User: What surface does this 88-residue minibinder cover on its target, a putative quinol monooxygenase from Enterobacterales?

Target sequence: MAEINTVTENNETRAPLTVVATITAGEGQAEAVEAALRTAVAEVTGEPGCEGYTLHADTENPQVFMMFERGSSLQALVHHSEAAPFRRLVSALEGRATLSVATSRPLC

Starting binder sequence: NSSSKKKFSSDFIRMYRLAIVVASINQALEEEGDFSKISKEELEEYIKLLEKSAEPDDEFTIQIDGETRVLTVDELVKILEKYLREKQ

A model of the two together, with the target as the first chain:
Amino acid sequence: MAEINTVTENNETRAPLTVVATITAGEGQAEAVEAALRTAVAEVTGEPGCEGYTLHADTENPQVFMMFERGSSLQALVHHSEAAPFRRLVSALEGRATLSVATSRPLC
Amino acid sequence: NSSSKKKFSSDFIRMYRLAIVVASINQALEEEGDFSKISKEELEEYIKLLEKSAEPDDEFTIQIDGETRVLTVDELVKILEKYLREKQ
């Protein structure tokens, strides 16, 4: 097997994934959705393994938001998905927004 | 039935977990080349998370042997279980 040439990579889990969540607020819901998302940023940023949790607004559609998330490992992202801040966010968005998730890894 | 369909937002946490687990499996296959090179601990974790977070007929795209394939979660779990048993 000719996969790895450096010893320093042998014991770590995989490189962190970037999760991009797109949140589309329903009619009349953008303010409430943004408030919930801002609260989540404040709470999630302090979680073990959180390496980024940044909220963006679409430049053309005021009802569309994007959350860029990065954890140190799959386990960190799983922990995040089980934690109270994320559960509170999802509960606050239910009925107010639609959500989708994409995942990516850095190429450079 | 108590609901005409499962609402996307009420299932979002489950969908999030599925997405990150499938993405992690795809990454592991890309880095190792095949399932036989994925560690026992990772296989166990993937199976556990898929069973907790998925319906058996959910479909996902995965890269196997240089080919893009669409599998159901049930099929993926069976593949992972096969390789896990081979590490015993």

Advisor: It covers a largely hydrophobic face, mostly with its first helix. The target contributes helical residues from Leu74 to Val90 and strand residues such as Val19 and Leu99, along with charged Arg14, Glu69, Glu82 and Arg105. Every structure and outcome here is computed, and none comes from a binding measurement.

User: The starting design is the current lead. Its Phe12 rests on target Phe86, Val90 and Leu99, Glu30 pairs with target Arg105, and Leu49 touches target Leu74 and Val78. Is Phe12Ile/Glu30Lys/Leu49Ala predicted to bind more tightly?

Advisor: No, predicted binding is essentially unchanged. Ile12 keeps target Val90 and Leu99, Lys30 faces a like charge, and Ala49 loses contact. The original side chains seem individually dispensable, though effects could cancel.

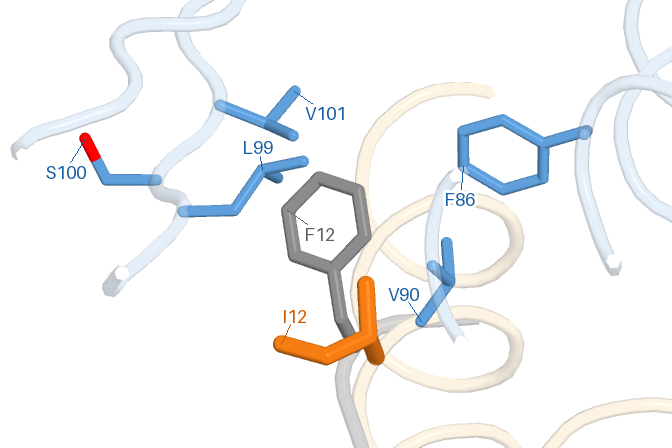
Phe12Ile near target Phe86, Val90 and Leu99, with the old side chain gray, the new one orange and target residues blue. Throughout, dashed lines are the polar contacts of just the one model drawn; only those that persist from model to model count as bonds in the text.

User: Binder Ser10, Asp58 and Val77 make no lasting target contact. Does Ser10Glu/Asp58Gln/Val77Ile cost any predicted binding?

Advisor: No, it holds. The replacements also stay clear of the target, which probably explains it.

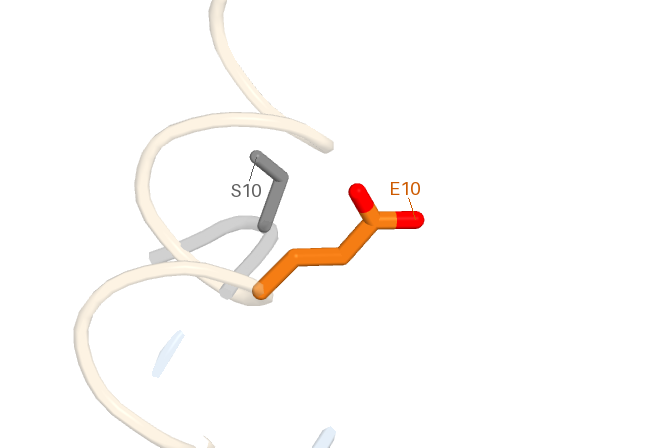
Ser10Glu, with the old binder laid onto the new pose and no target residue close enough to draw.

User: Binder Ile20 sits against target Leu74, Leu77 and Val78, Ser24 touches target Leu74, and Glu31 pairs with target Arg14. Would Ile20Leu/Ser24Asp/Glu31Trp be stronger or weaker?

Advisor: Neither; it is predicted to be comparable. The binder shifts, and Leu20 retains only target Leu77. Binder Glu32 loses its salt bridge to target Arg14, but Asp24 forms one and Trp31 lies against that arginine, perhaps compensating.

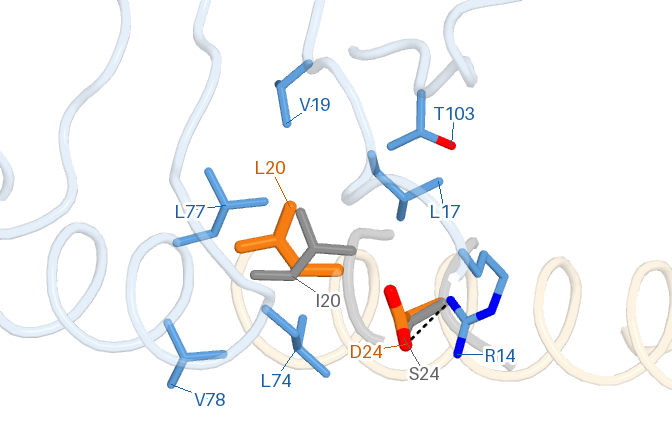
Ile20Leu and Ser24Asp with target Arg14, Leu74, Leu77 and Val78.

User: Does Ile20Met/Glu32Arg tighten predicted binding, replacing that same isoleucine and the binder's Glu32 salt bridge to target Arg14?

Advisor: No, predicted binding is weaker. Met20 touches target Val19 and Leu77, leaving Leu74 and Val78, while Arg32 sits near target Arg14. Repulsion or the longer chain at 20 could be responsible.

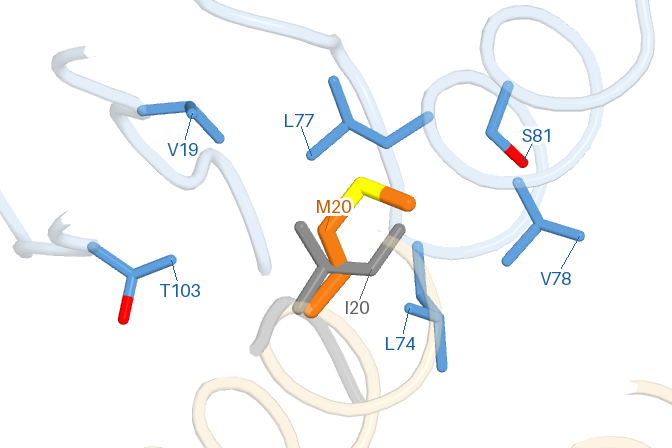
Ile20Met among target Val19, Leu74, Leu77 and Val78.

User: Binder Ala23 touches target Leu17 and Thr103, while Phe12 and Leu49 cover hydrophobic patches on the target. Does Phe12Ser/Ala23Phe/Leu49Tyr cost anything?

Advisor: No, modelled binding holds. Ser12 keeps only target Val90, Phe23 extends to target Ser104 and Arg105, and Tyr49 preserves leucine's contacts. Added packing may offset the lost ring.

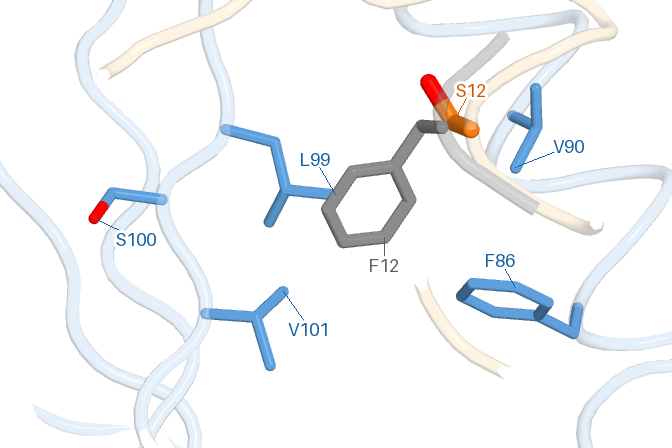
Phe12Ser beside target Phe86, Val90 and Leu99.

User: Binder Arg17 hydrogen-bonds to target Ser81, and Leu49 covers target Leu74 and Val78. Is Arg17Glu/Leu49Ala stronger or weaker?

Advisor: Weaker, in the prediction. Glu17 still bonds to target Ser81 but approaches the negative Glu82, and Ala49 loses contact. An earlier mutant tolerated Ala49, so charge repulsion is the likelier cause.

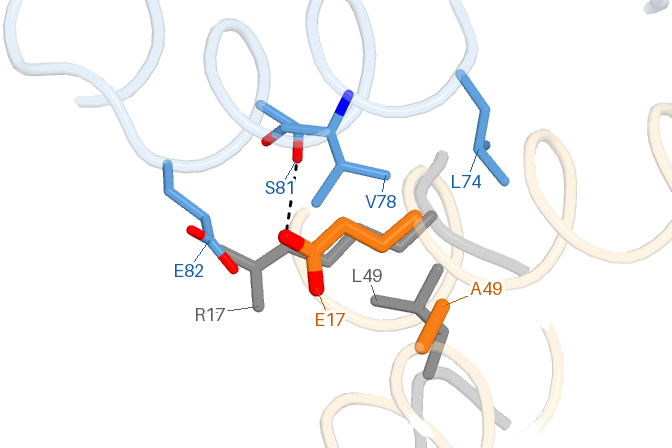
Arg17Glu and Leu49Ala with target Leu74, Val78, Ser81 and Glu82.

User: Binder Tyr16 nestles among target Val19, His80, Ser81 and Phe86 and hydrogen-bonds to Glu69. Does Phe12Asp/Tyr16Lys/Glu31Met, which also replaces Phe12's packing and Glu31's salt bridge, bind more tightly?

Advisor: No, predicted binding is far weaker. Lys16 pairs with target Glu69, Asp12 keeps only target Leu99, and Met31 lies along target residues 12 to 14. Putting charges on hydrophobic surface and removing the tyrosine ring probably outweigh the new salt bridge.

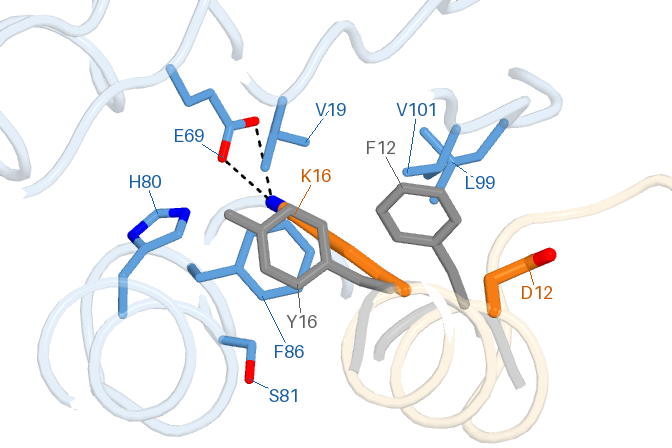
Tyr16Lys and Phe12Asp with target Val19, Glu69, His80, Phe86 and Leu99.

User: Binder Val21 grazes target Leu74, and Glu45 grazes target Gln75. Is there a predicted cost to Val21Leu/Glu45Asp?

Advisor: No, binding should hold. Leu21 settles against target Leu74 and Asp45 loses touch, apparently minor changes at the rim.

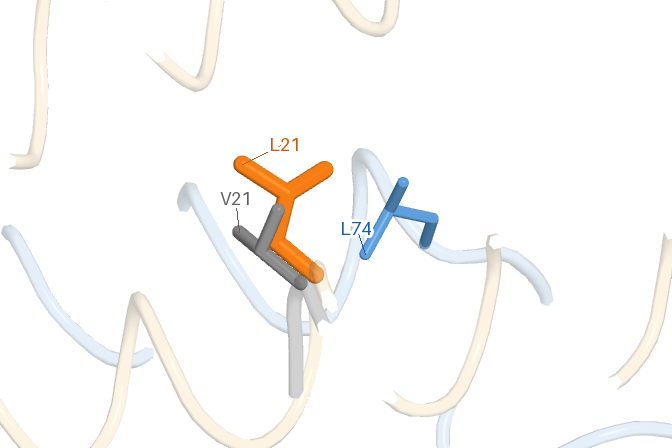
Val21Leu beside target Leu74.

User: Would Phe12Val/Ile20Val be stronger or weaker? It trims the binder's side chains on the target's Phe86/Val90/Leu99 and Leu74/Leu77/Val78 patches.

Advisor: Stronger, as modelled, and it becomes the current lead. Val12 keeps target Val90 and Leu99, and Val20 keeps target Leu74 and Leu77. Binder Asn1 and Ser3 gain backbone hydrogen bonds to target Thr103 and Val101. Smaller hydrophobic residues may let the binder seat better, though neither mutation can be credited alone.

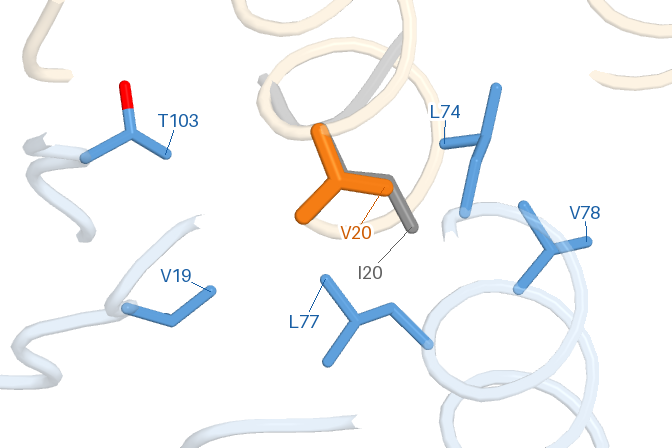
Ile20Val near target Val19, Leu74, Leu77 and Val78.

User: Binder Lys37 has no regular target partner, and Glu42 pairs with target Arg14. Does Lys37Asn/Glu42Asp bind more tightly than the current lead?

Advisor: No, computed binding is essentially unchanged. Neither new residue holds a contact, suggesting that this salt bridge adds little.

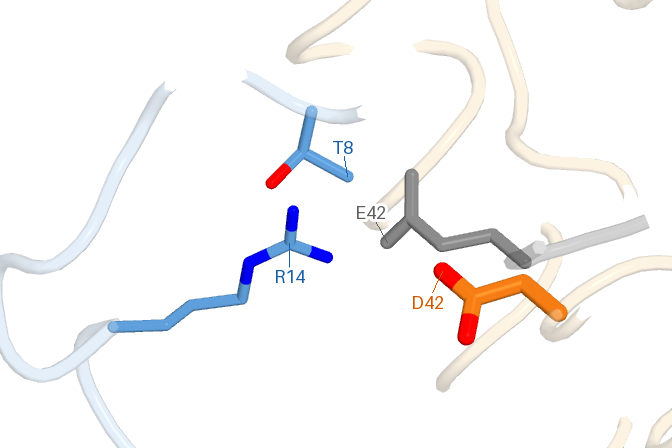
Glu42Asp with target Thr8 and Arg14.

User: Binder Val21 brushes target Leu74 and Val78, Glu31 pairs with target Arg14, and Glu45 now hydrogen-bonds to target Gln75. Does Val21Thr/Glu31Arg/Glu45Leu cost anything?

Advisor: No, it gains predicted binding and becomes the current lead. Leu45 lies against target Leu74 and Gln75, while Thr21 and Arg31 only skim target Leu74 and Ala15, respectively. Binder Tyr16 also reaches target Leu77. Better hydrophobic cover from Leu45 is plausible, but the three effects aren't separated.

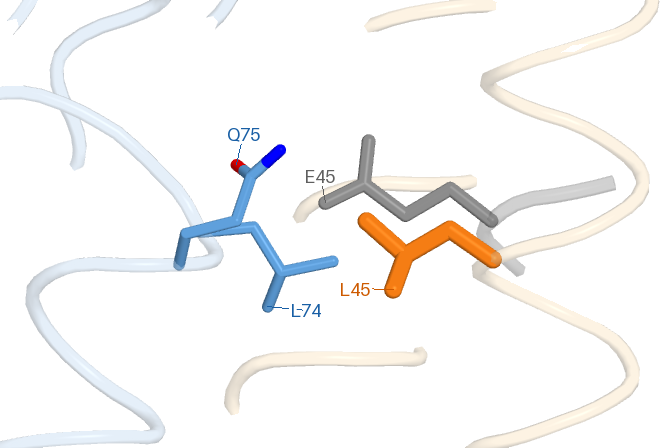
Glu45Leu beside target Leu74 and Gln75.

User: Binder Asn1 now only grazes target Val101, while Arg17 touches target Val78 and pairs with Glu82. Is Asn1Met/Arg17Tyr stronger or weaker?

Advisor: Much weaker, by prediction. Met1 has no stable contact. Tyr17 touches target Val78 and Ser81 and hydrogen-bonds to Glu82, but cannot form a salt bridge. Together with the Glu17 mutant, this suggests that positive charge matters here.

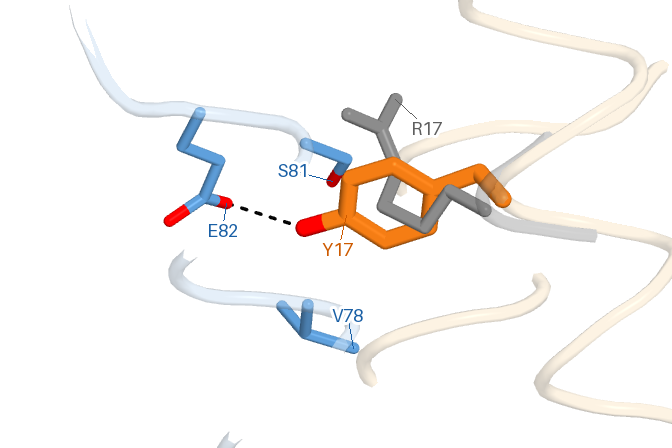
Arg17Tyr with target Val78, Ser81 and Glu82.

User: Binder Glu30 pairs with target Arg105, and Glu42 now has no steady partner. Does Glu30Arg/Glu42Asp bind more tightly?

Advisor: No, predicted binding stays about level. Arg30 lies against target Arg105 despite their like charges, and Asp42 hydrogen-bonds to target Thr13. Water may screen the charges at this edge.

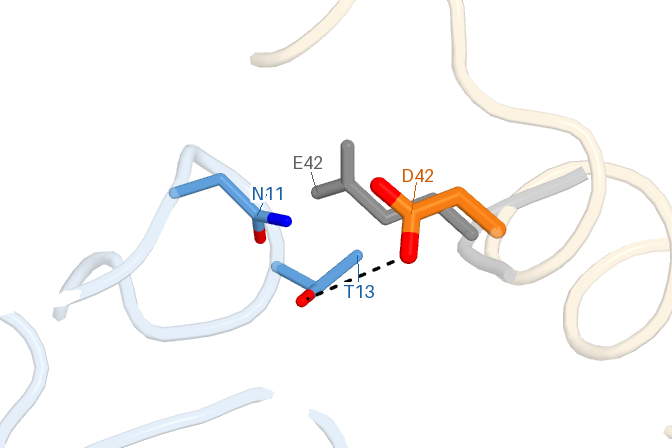
Glu42Asp near target Asn11 and Thr13.

User: Binder Ser9 skims target Val90 and Glu94, and Ile13 rests on target Ser81, Phe86 and Arg87. Does Ser9Leu/Ile13Gln/Glu30Arg, which again replaces the partner of target Arg105, cost anything?

Advisor: No, it holds in the model. Leu9 covers target Arg87 and Val90, Gln13 keeps target Phe86 and bonds to the Ser81 backbone, and Arg30 again meets target Arg105. These gains may balance the backbone bonds lost by binder Lys6 and Phe8.

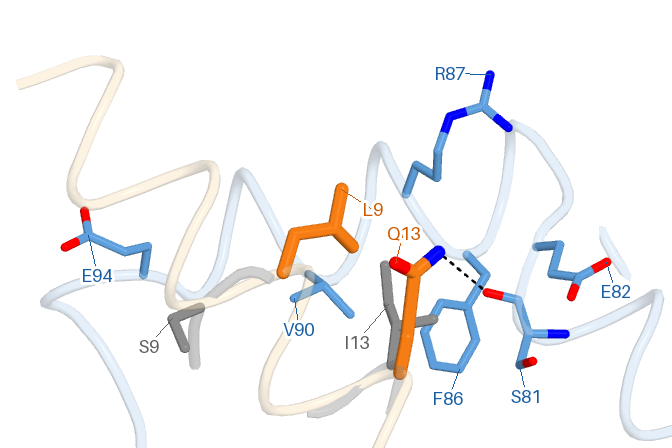
Ile13Gln and Ser9Leu with target Ser81, Phe86, Arg87 and Val90.

User: Binder Val20 touches target Leu74 and Leu77, Ala23 touches target Leu17 and Thr103, and Leu45 touches target Leu74 and Gln75. Is Val20Trp/Ala23Ser/Leu45Gln stronger or weaker?

Advisor: Far weaker, as computed. Trp20 reaches across to target Leu17, Thr18, Val19 and Glu69, while binder Tyr16 loses target Val19 and Leu77. The big ring probably crowds the tyrosine. Ser23 keeps only target Thr103 and Gln45 hardly reaches target Leu74, which may also contribute.

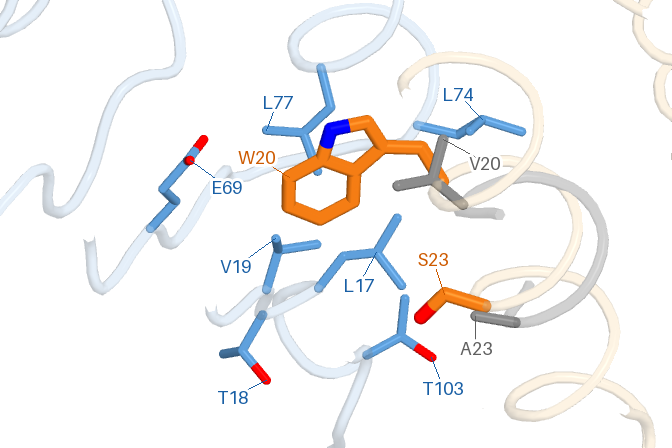
Val20Trp and Ala23Ser with target Leu17, Val19, Glu69, Leu77 and Thr103.

User: Binder Lys6 makes a backbone hydrogen bond with target Leu99, and Ala23 sits on target Leu17 and Thr103. Does Lys6Glu/Ala23Lys bind more tightly?

Advisor: No, predicted binding weakens. Glu6 keeps the backbone bond. Lys23 leaves target Leu17 and bonds to the Thr18 backbone, and binder Gln27 loses its packing on target Ala15 and Arg105. Since an earlier mutant tolerated Phe23, charge seems a likelier problem than size.

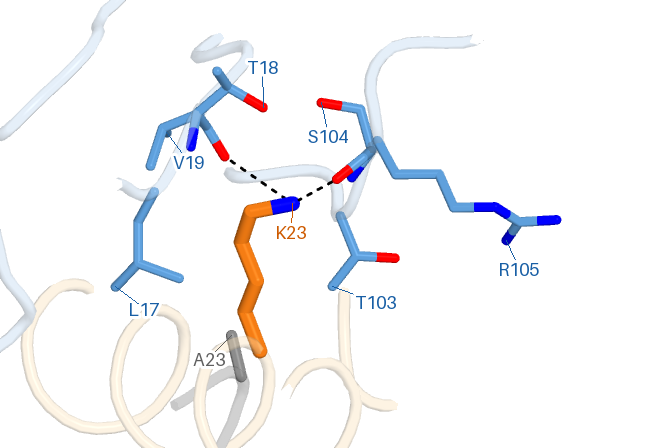
Ala23Lys with target Leu17, Thr18, Thr103 and Arg105.

User: Neither binder Glu42 nor Phe60 stays in contact with the target. Does Glu42Asp/Phe60Val cost anything?

Advisor: No, predicted binding holds. Asp42 again bonds to target Thr13, apparently to little effect, and Val60 remains outside the interface.

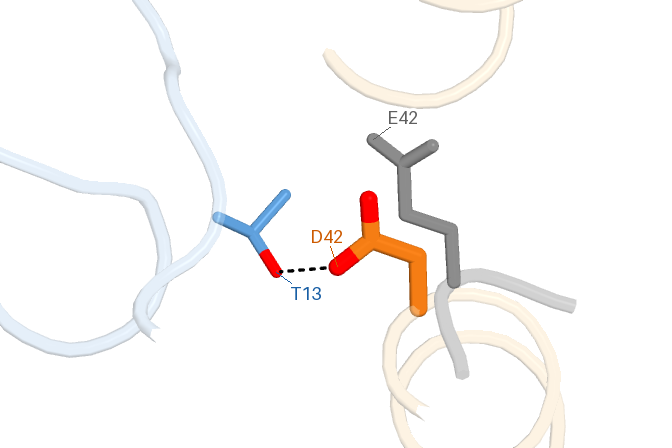
Glu42Asp beside target Thr13.

User: Is Lys6Leu/Glu30Gln stronger or weaker, given the binder's backbone bond from Lys6 to target Leu99 and salt bridge from Glu30 to target Arg105?

Advisor: Neither; the prediction is comparable. Leu6 keeps the backbone bond, which needs no particular side chain, and Gln30 hydrogen-bonds to target Arg105, probably an adequate substitute.

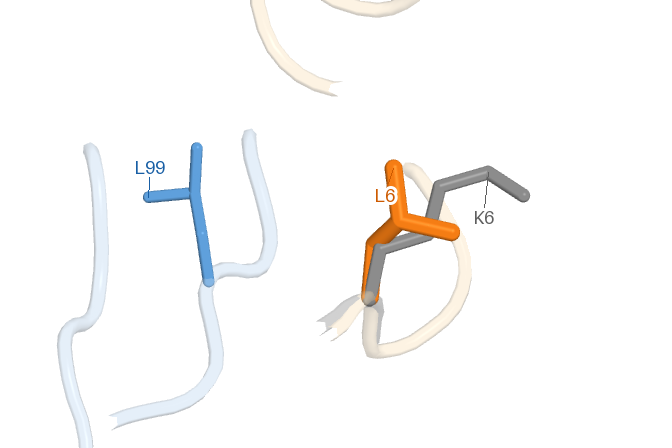
Lys6Leu beside target Leu99.

User: Which design comes out best overall?

Advisor: The current lead, carrying Phe12Val/Ile20Val/Val21Thr/Glu31Arg/Glu45Leu. It is predicted to bind far better than the start, with a confidently modelled interface.

Final binder sequence: NSSSKKKFSSDVIRMYRLAVTVASINQALEREGDFSKISKEELELYIKLLEKSAEPDDEFTIQIDGETRVLTVDELVKILEKYLREKQ

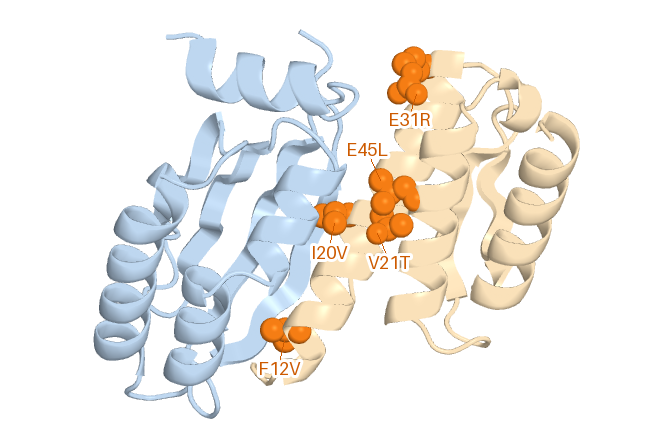
The final complex, with the target pale blue, the binder pale orange and side chains that differ from the start as orange spheres.

User: What does this target want from a binder?

Advisor: The predictions favor a compact hydrophobic helix face: valines at binder positions 12 and 20, against target Val90/Leu99 and Leu74/Leu77, and a nonpolar residue at 23. Between the valines, they favor Tyr16, whose ring packs while its hydroxyl bonds to target Glu69, and Arg17, opposite target Glu82. Leucine at binder position 45 appears to suit target Leu74. The binder's opening segment also runs along the target strand from Ala97 to Val101, making backbone bonds and laying Phe8 on hydrophobic surface, though Phe8 itself is untested.

The predictions argue against charges at binder positions 12, 16 and 23, long or bulky side chains at 20, losing the positive charge at 17, and possibly arginine at 32. Binder positions 30 and 42 look tolerant. Because every mutant combines mutations, these preferences remain inferences.